# Side-chain swaps in a minibinder against a DUF4242 domain-containing protein

Target sequence: MPHVLAKLKNVPLETIKAILEKDKAFHASQGMYLEYLWQNADDENEVQFLFKIDNLDKTKALIHKLHTDALVQDLNANLPEMTYLK

Starting binder: NKKKKLSKKEKKKIESRIDKLFVDFLFAESQKEMLRIRDQILKELDKLPEEDQNEILEGNRKFYPILVSLDLDEEDAKEFSKEYLKFMNKLRKQ

The two are predicted to dock like this:
């Protein structure tokens, strides 16, 4: 069962929680299902969240496109580090 | 601090490198590569006056969706971006 782990720095937990709730339907439409959300115990402004994903290659392509588009709009965009797990 | 005045030739070289880097960005295969290319773009932009930086960024925001829509391979995308820059320079001379 493939998964992707996202690590995002410089952001409060409540902000990411709200975004993930808002985007839940979009994620599901793309085969991504949030399983866990954690705050770093030693850095309250770092979060990690785990998605179960239906298709590894599809999700890699989607995330690459979304991150590329974000950086084109703002070269300083705060993007999560993505670790793909299989 | 104001940046040194660049010759027209030097400015064109920097702009050409930035355009190529944005094409490389489209074909990056990993997040690490995207961020490395992003840092190179920021470094090249920093060589230009702020007005020129903003013009390049705004132009690229408009051009990038067009380039993506053409679905070109990497070689063709690089050539298209280069020809686009030459065409835009001709228009400025008119």
């Amino acid at each position: 069962m493939p998964h992707v782990l996202a690590k995002l720095k410089n952001v409060p937990l409540e902000t990411i929680k709200a975004i993930l709730e808002k985007d839940k339907a979009f994620h599901a439409s793309q085969g991504m299902y949030l399983e866990y959300l954690w705050q770093n115990a030693d850095d309250e402004n770092e979060v990690q969240f785990l998605f179960k994903i239906d298709n590894l290659d599809k999700t890699k392509a989607l995330i690459h496109k979304l991150h590329t588009d974000a950086l084109v709009q703002d070269l300083n965009a705060n993007l999560p580090e993505m670790t793909y797990l299989k | 601090n104001k940046k040194k005045k660049l010759s027209k030739k030097e400015k064109k070289k920097i702009e050409s490198r930035i355009d190529k880097l944005f094409v490389d960005f489209l074909f990056a295969e990993s997040q690490k590569e995207m961020l490395r290319i992003r840092d190179q773009i920021l470094k090249e932009l920093d060589k230009l006056p702020e007005e020129d930086q903003n013009e390049i960024l705004e132009g690229n925001r408009k051009f990038y969706p067009i380039l993506v829509s053409l679905d070109l391979d990497e070689e063709d995308a690089k050539e298209f971006s280069k020809e686009y820059l030459k065409f835009m320079n001709k228009l400025r001379k008119q």

All structures and binding outcomes here come from computed predictions of the interface, not from measurements.

## Binder helices 1 and 2 and the target's helical face

Round 1 tries L26I+Y84W, which is predicted to enhance affinity over the starting binder. Leu26, in helix 1, only grazes target His64, and Ile26 has no lasting contact. Position 84, in helix 4, has none with either side chain. Binder Phe22 gains contact with target Val72, so the benefit may be indirect. This variant becomes the reference, the best design so far.

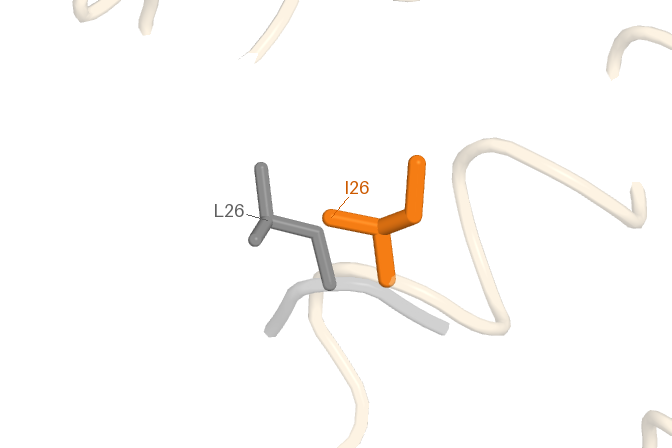
L26I, with no target residue near enough to draw; close-ups show old side chains in gray, new ones in orange and target residues in blue. Here and below, any dashes link polar atoms that lie close in one sampled model; a bond that most other predictions lack is treated as absent in the text.

In round 2, I14V+M34Q is predicted to bind far worse than the reference, which stays. Ile14, in helix 1, has no regular target contact, but Met34, in helix 2, lies against target His64, His67, Thr68 and Leu71. The variant has no reliable pose. Losing methionine's flexible, nonpolar surface could matter, though the pair doesn't isolate it.

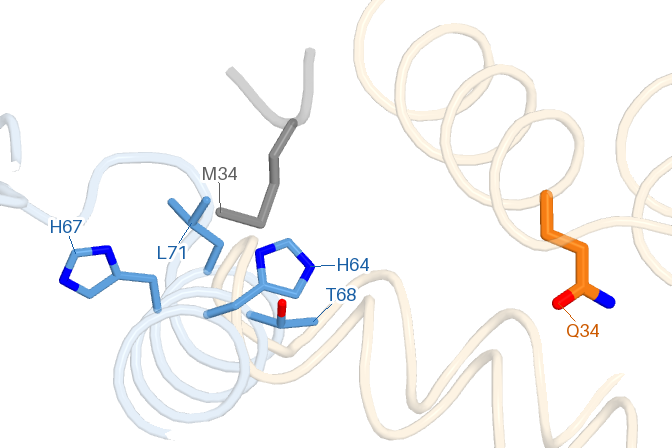
M34Q overlaid on the reference pose, beside target His64, His67, Thr68 and Leu71.

For E10Q+M34Q in round 3, the model expects binding to fall sharply, again without a trustworthy pose. Glu10, in helix 1, makes no stable target contact. The shared swap makes Gln34 the likelier cause, at least among these neighbors.

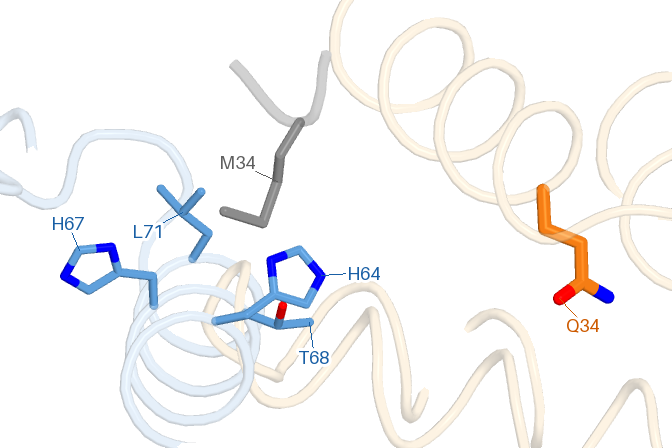
M34Q from this pair, superimposed on the reference near target His64, His67, Thr68 and Leu71.

## Around target Val72, Gln73 and Pro80

Round 4 sets E29D+R61K against the reference: roughly a tie in predicted binding, so neither swap is kept. Binder loop position 29 brushes target His64 with either acid. Arg61, in helix 3, touches target Val72 and Gln73 and hydrogen-bonds to the Gln73 backbone. Lys61 keeps only the side-by-side contact with Gln73, along with the positive charge, which appears sufficient here.

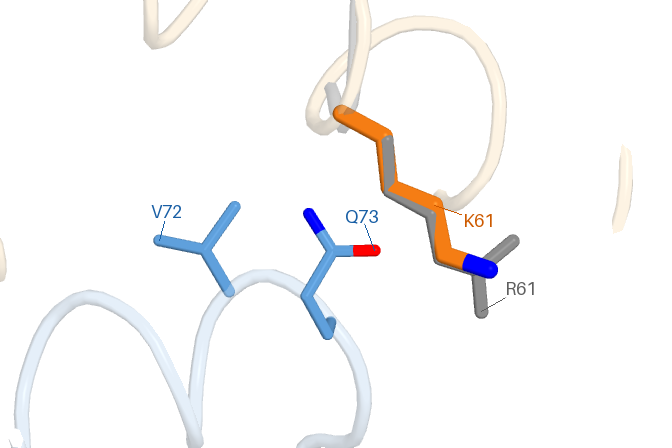
R61K beside target Val72 and Gln73.

Round 5's L35Y+Y64G is predicted to reduce affinity greatly. Leu35, in helix 2, just reaches target Leu71. Binder Tyr64, in helix 3, covers target Thr68, Asp69 and Val72 and hydrogen-bonds to Asp69. No dependable pose emerges. Glycine removes both ring and hydroxyl and tends to loosen helices, although a bulky Tyr35 could also contribute.

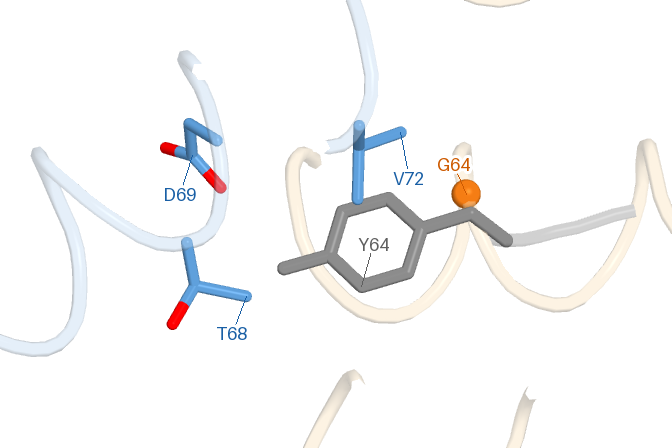
Y64G with target Thr68, Asp69 and Val72.

In round 6, Q31E+R61S binds far worse in the prediction and cannot be placed with confidence. Gln31, in helix 2, hydrogen-bonds to the backbone of target Pro80 and Met82. Glutamate cannot donate a hydrogen bond as that amide can, and serine lacks Arg61's reach toward Val72 and Gln73. Either loss could be responsible.

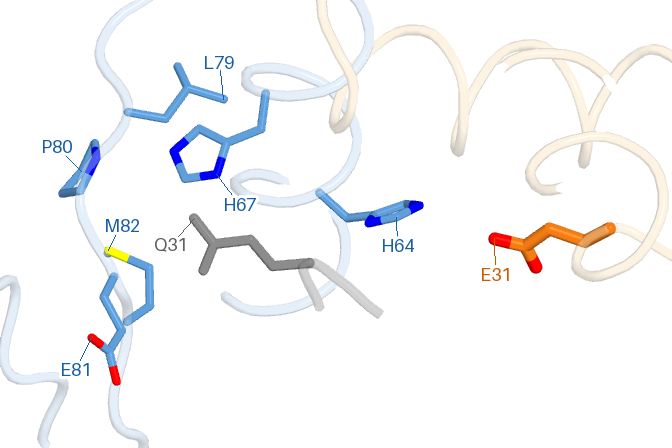
Q31E laid onto the reference pose, with target His64, His67, Leu79, Pro80, Glu81 and Met82.

## Around target Leu71 and Leu75

With F25H+L35V in round 7, binding is expected to drop steeply, and the pose is uncertain. Binder Phe25, in helix 1, rests on target Leu71, which Leu35 also skims. Histidine is more polar and valine shorter, so this leucine may lose its nonpolar cover.

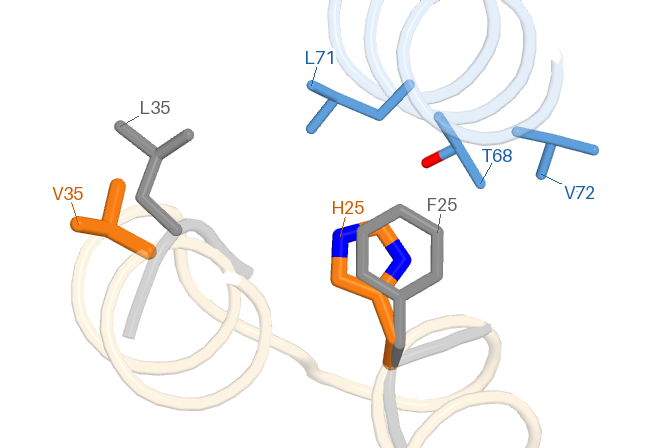
F25H+L35V overlaid on the reference, near target Thr68, Leu71 and Val72.

Round 8 compares F25Y+L35V with the reference, which holds a large predicted advantage. Tyrosine preserves the ring that meets target Leu71 but adds a hydroxyl, and again no credible pose results. Polarity at 25 may be unwelcome, or the shared Val35, a poorer helix former, may explain both rounds.

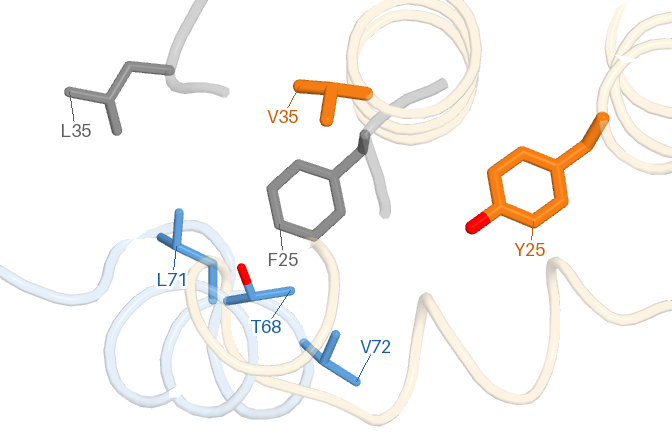
F25Y+L35V superimposed on the reference, near target Thr68, Leu71 and Val72.

Round 9's F25M+L45D is predicted to reduce affinity. Met25 keeps the contact with target Leu71 and extends to Leu75. In helix 2, Leu45's faint touch on Leu75 disappears with aspartate. A charge beside this nonpolar patch plausibly costs more than methionine adds.

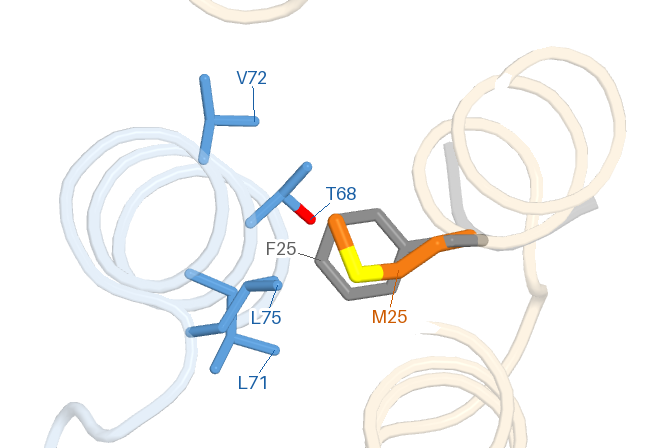
F25M among target Thr68, Leu71, Val72 and Leu75.

In round 10, L42M+R61Q is modelled as binding worse. Position 42, in helix 2, meets target Leu75 as either leucine or methionine. Gln61 retains the Val72 contact and the hydrogen bond to the Gln73 backbone, but no longer lies along Gln73. Since Lys61 is tolerated without that bond in round 4, length or charge may matter more.

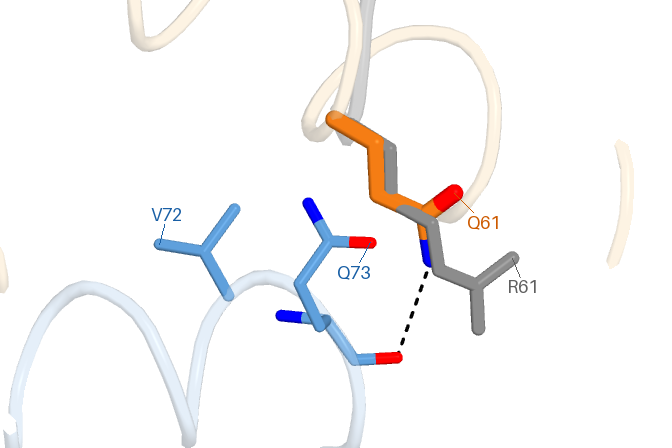
R61Q beside target Val72 and Gln73.

For R38F+Y64F in round 11, predicted binding falls a long way, leaving no reliable pose. Arg38, in helix 2, lies along target Leu75 and hydrogen-bonds to its backbone, while binder Tyr64 bonds to target Asp69. Phenylalanine offers nonpolar surface but can make neither bond, a likely cost at one site or both.

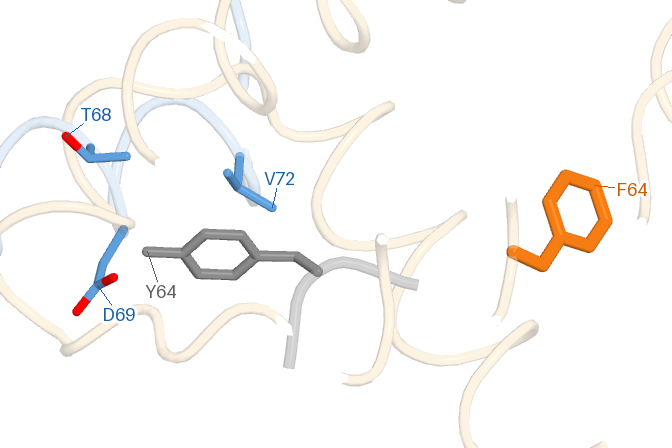
Y64F laid onto the reference pose, with target Thr68, Asp69 and Val72.

## Binder positions 25 and 34, facing target Thr68 and Leu71

Round 12 weighs F25M+M34Q against the reference: a large predicted advantage to the variant, which becomes the new reference. Met25 spans target Leu71 and Leu75. Gln34 gives up methionine's contacts with His64 and His67, stays against Leu71 and hydrogen-bonds to Thr68. Binder Ile26 now touches Thr68 and forms a backbone hydrogen bond with His64, while binder Ala28 loses its own.

Both swaps fare poorly with other partners, so they may depend on each other. Perhaps replacing the rigid ring at 25 lets the binder settle where Gln34 can reach the threonine.

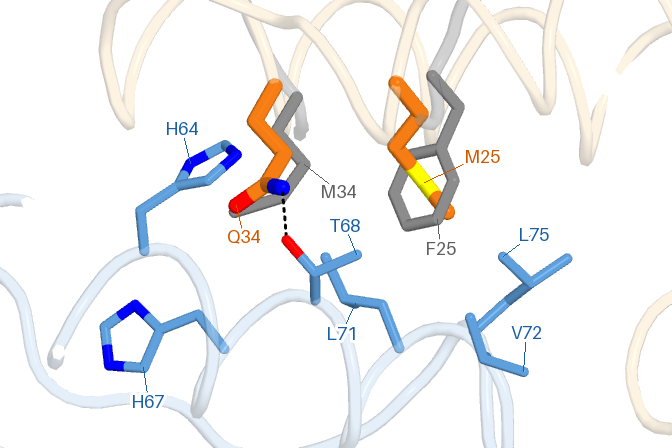
F25M+M34Q with target His64, His67, Thr68, Leu71, Val72 and Leu75.

## Binder helices 2 and 3 and the target's loop

Round 13's R38V+L42H is predicted to be strongly affinity-reducing. Val38 touches target Leu71 and Leu75 but cannot make arginine's backbone hydrogen bond. His42 stays against Leu75 and adds a hydrogen bond to Asn76, while binder Met25 loses Leu75. The new contacts apparently fail to compensate for a disturbed fit around that leucine.

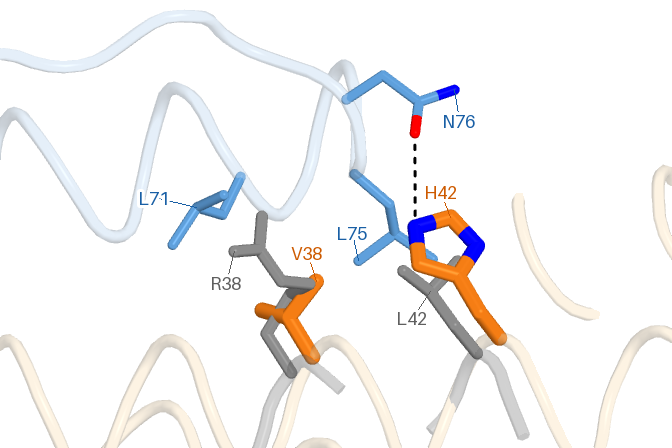
R38V+L42H beside target Leu71, Leu75 and Asn76.

In round 14, Q31E+R61K is expected to bind far worse, with no convincing pose. The swaps put at risk Gln31's bonds to the target Pro80 and Met82 backbone, and Arg61's, which now reach the backbone of both Val72 and Gln73. Round 4 points suspicion toward Glu31, though lysine may be less acceptable in this reference.

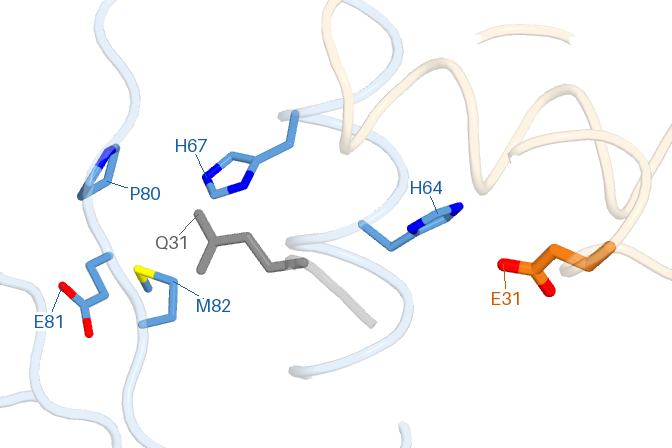
Q31E overlaid on the reference pose, with target His64, His67, Pro80, Glu81 and Met82.

For I41W+R61Q in round 15, the model expects a steep fall in binding. Position 41, in helix 2, touches target Leu75 before and after, but binder Met25 loses that contact, perhaps through crowding by tryptophan. Gln61 keeps only Val72, without arginine's hydrogen bonds. Both changes may contribute.

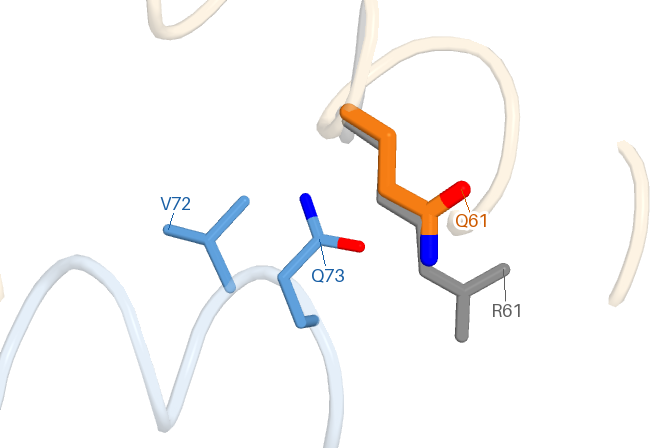
R61Q from this pair, near target Val72 and Gln73.

Round 16 matches I56V+P65K against the reference, and predicted binding favors the variant, so both swaps are kept. Neither of these helix 3 positions has a lasting target contact, before or after. Elsewhere, binder Leu35 settles against target Leu71 and binder Leu57 leaves Leu75. Removing a proline may steady the helix, but the contacts don't explain the gain.

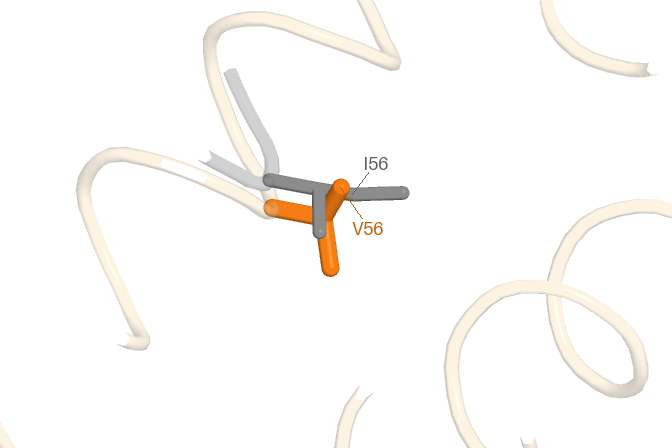
I56V, with no target residue close enough to draw.

## The whole interface

The best design overall carries F25M+L26I+M34Q+I56V+P65K+Y84W. It has a confidently modelled interface and is predicted to bind far better than the start.

Final binder: NKKKKLSKKEKKKIESRIDKLFVDMIFAESQKEQLRIRDQILKELDKLPEEDQNEVLEGNRKFYKILVSLDLDEEDAKEFSKEWLKFMNKLRKQ

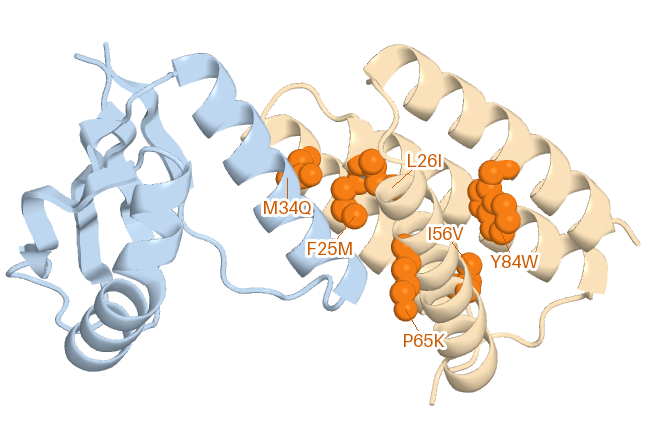
The final complex, with the target pale blue, the binder pale orange and side chains that differ from the start as orange spheres.

The predictions favor nonpolar cover for target Leu71, Val72 and Leu75, supplied by binder Phe22, Met25, Leu35, Ile41 and Leu42. Binder Ile26 and Val68 add contacts with target Thr68 and Lys65, respectively.

Around that patch, they favor hydrogen-bonding side chains. These are an amide at binder position 31 for the target Pro80 and Met82 backbone, long arginines at 38 and 61 for the backbone of Leu75, Val72 and Gln73, and tyrosine at 64 for Asp69. Glutamine at 34 suits target Thr68, but is favored only alongside Met25.

They disfavor acids at binder positions 31 and 45, polar rings at 25 combined with Val35, extra bulk at 41, short or uncharged replacements for either arginine, and loss of the Tyr64 hydroxyl. Every swap comes paired with another, so these preferences are inferences about individual positions.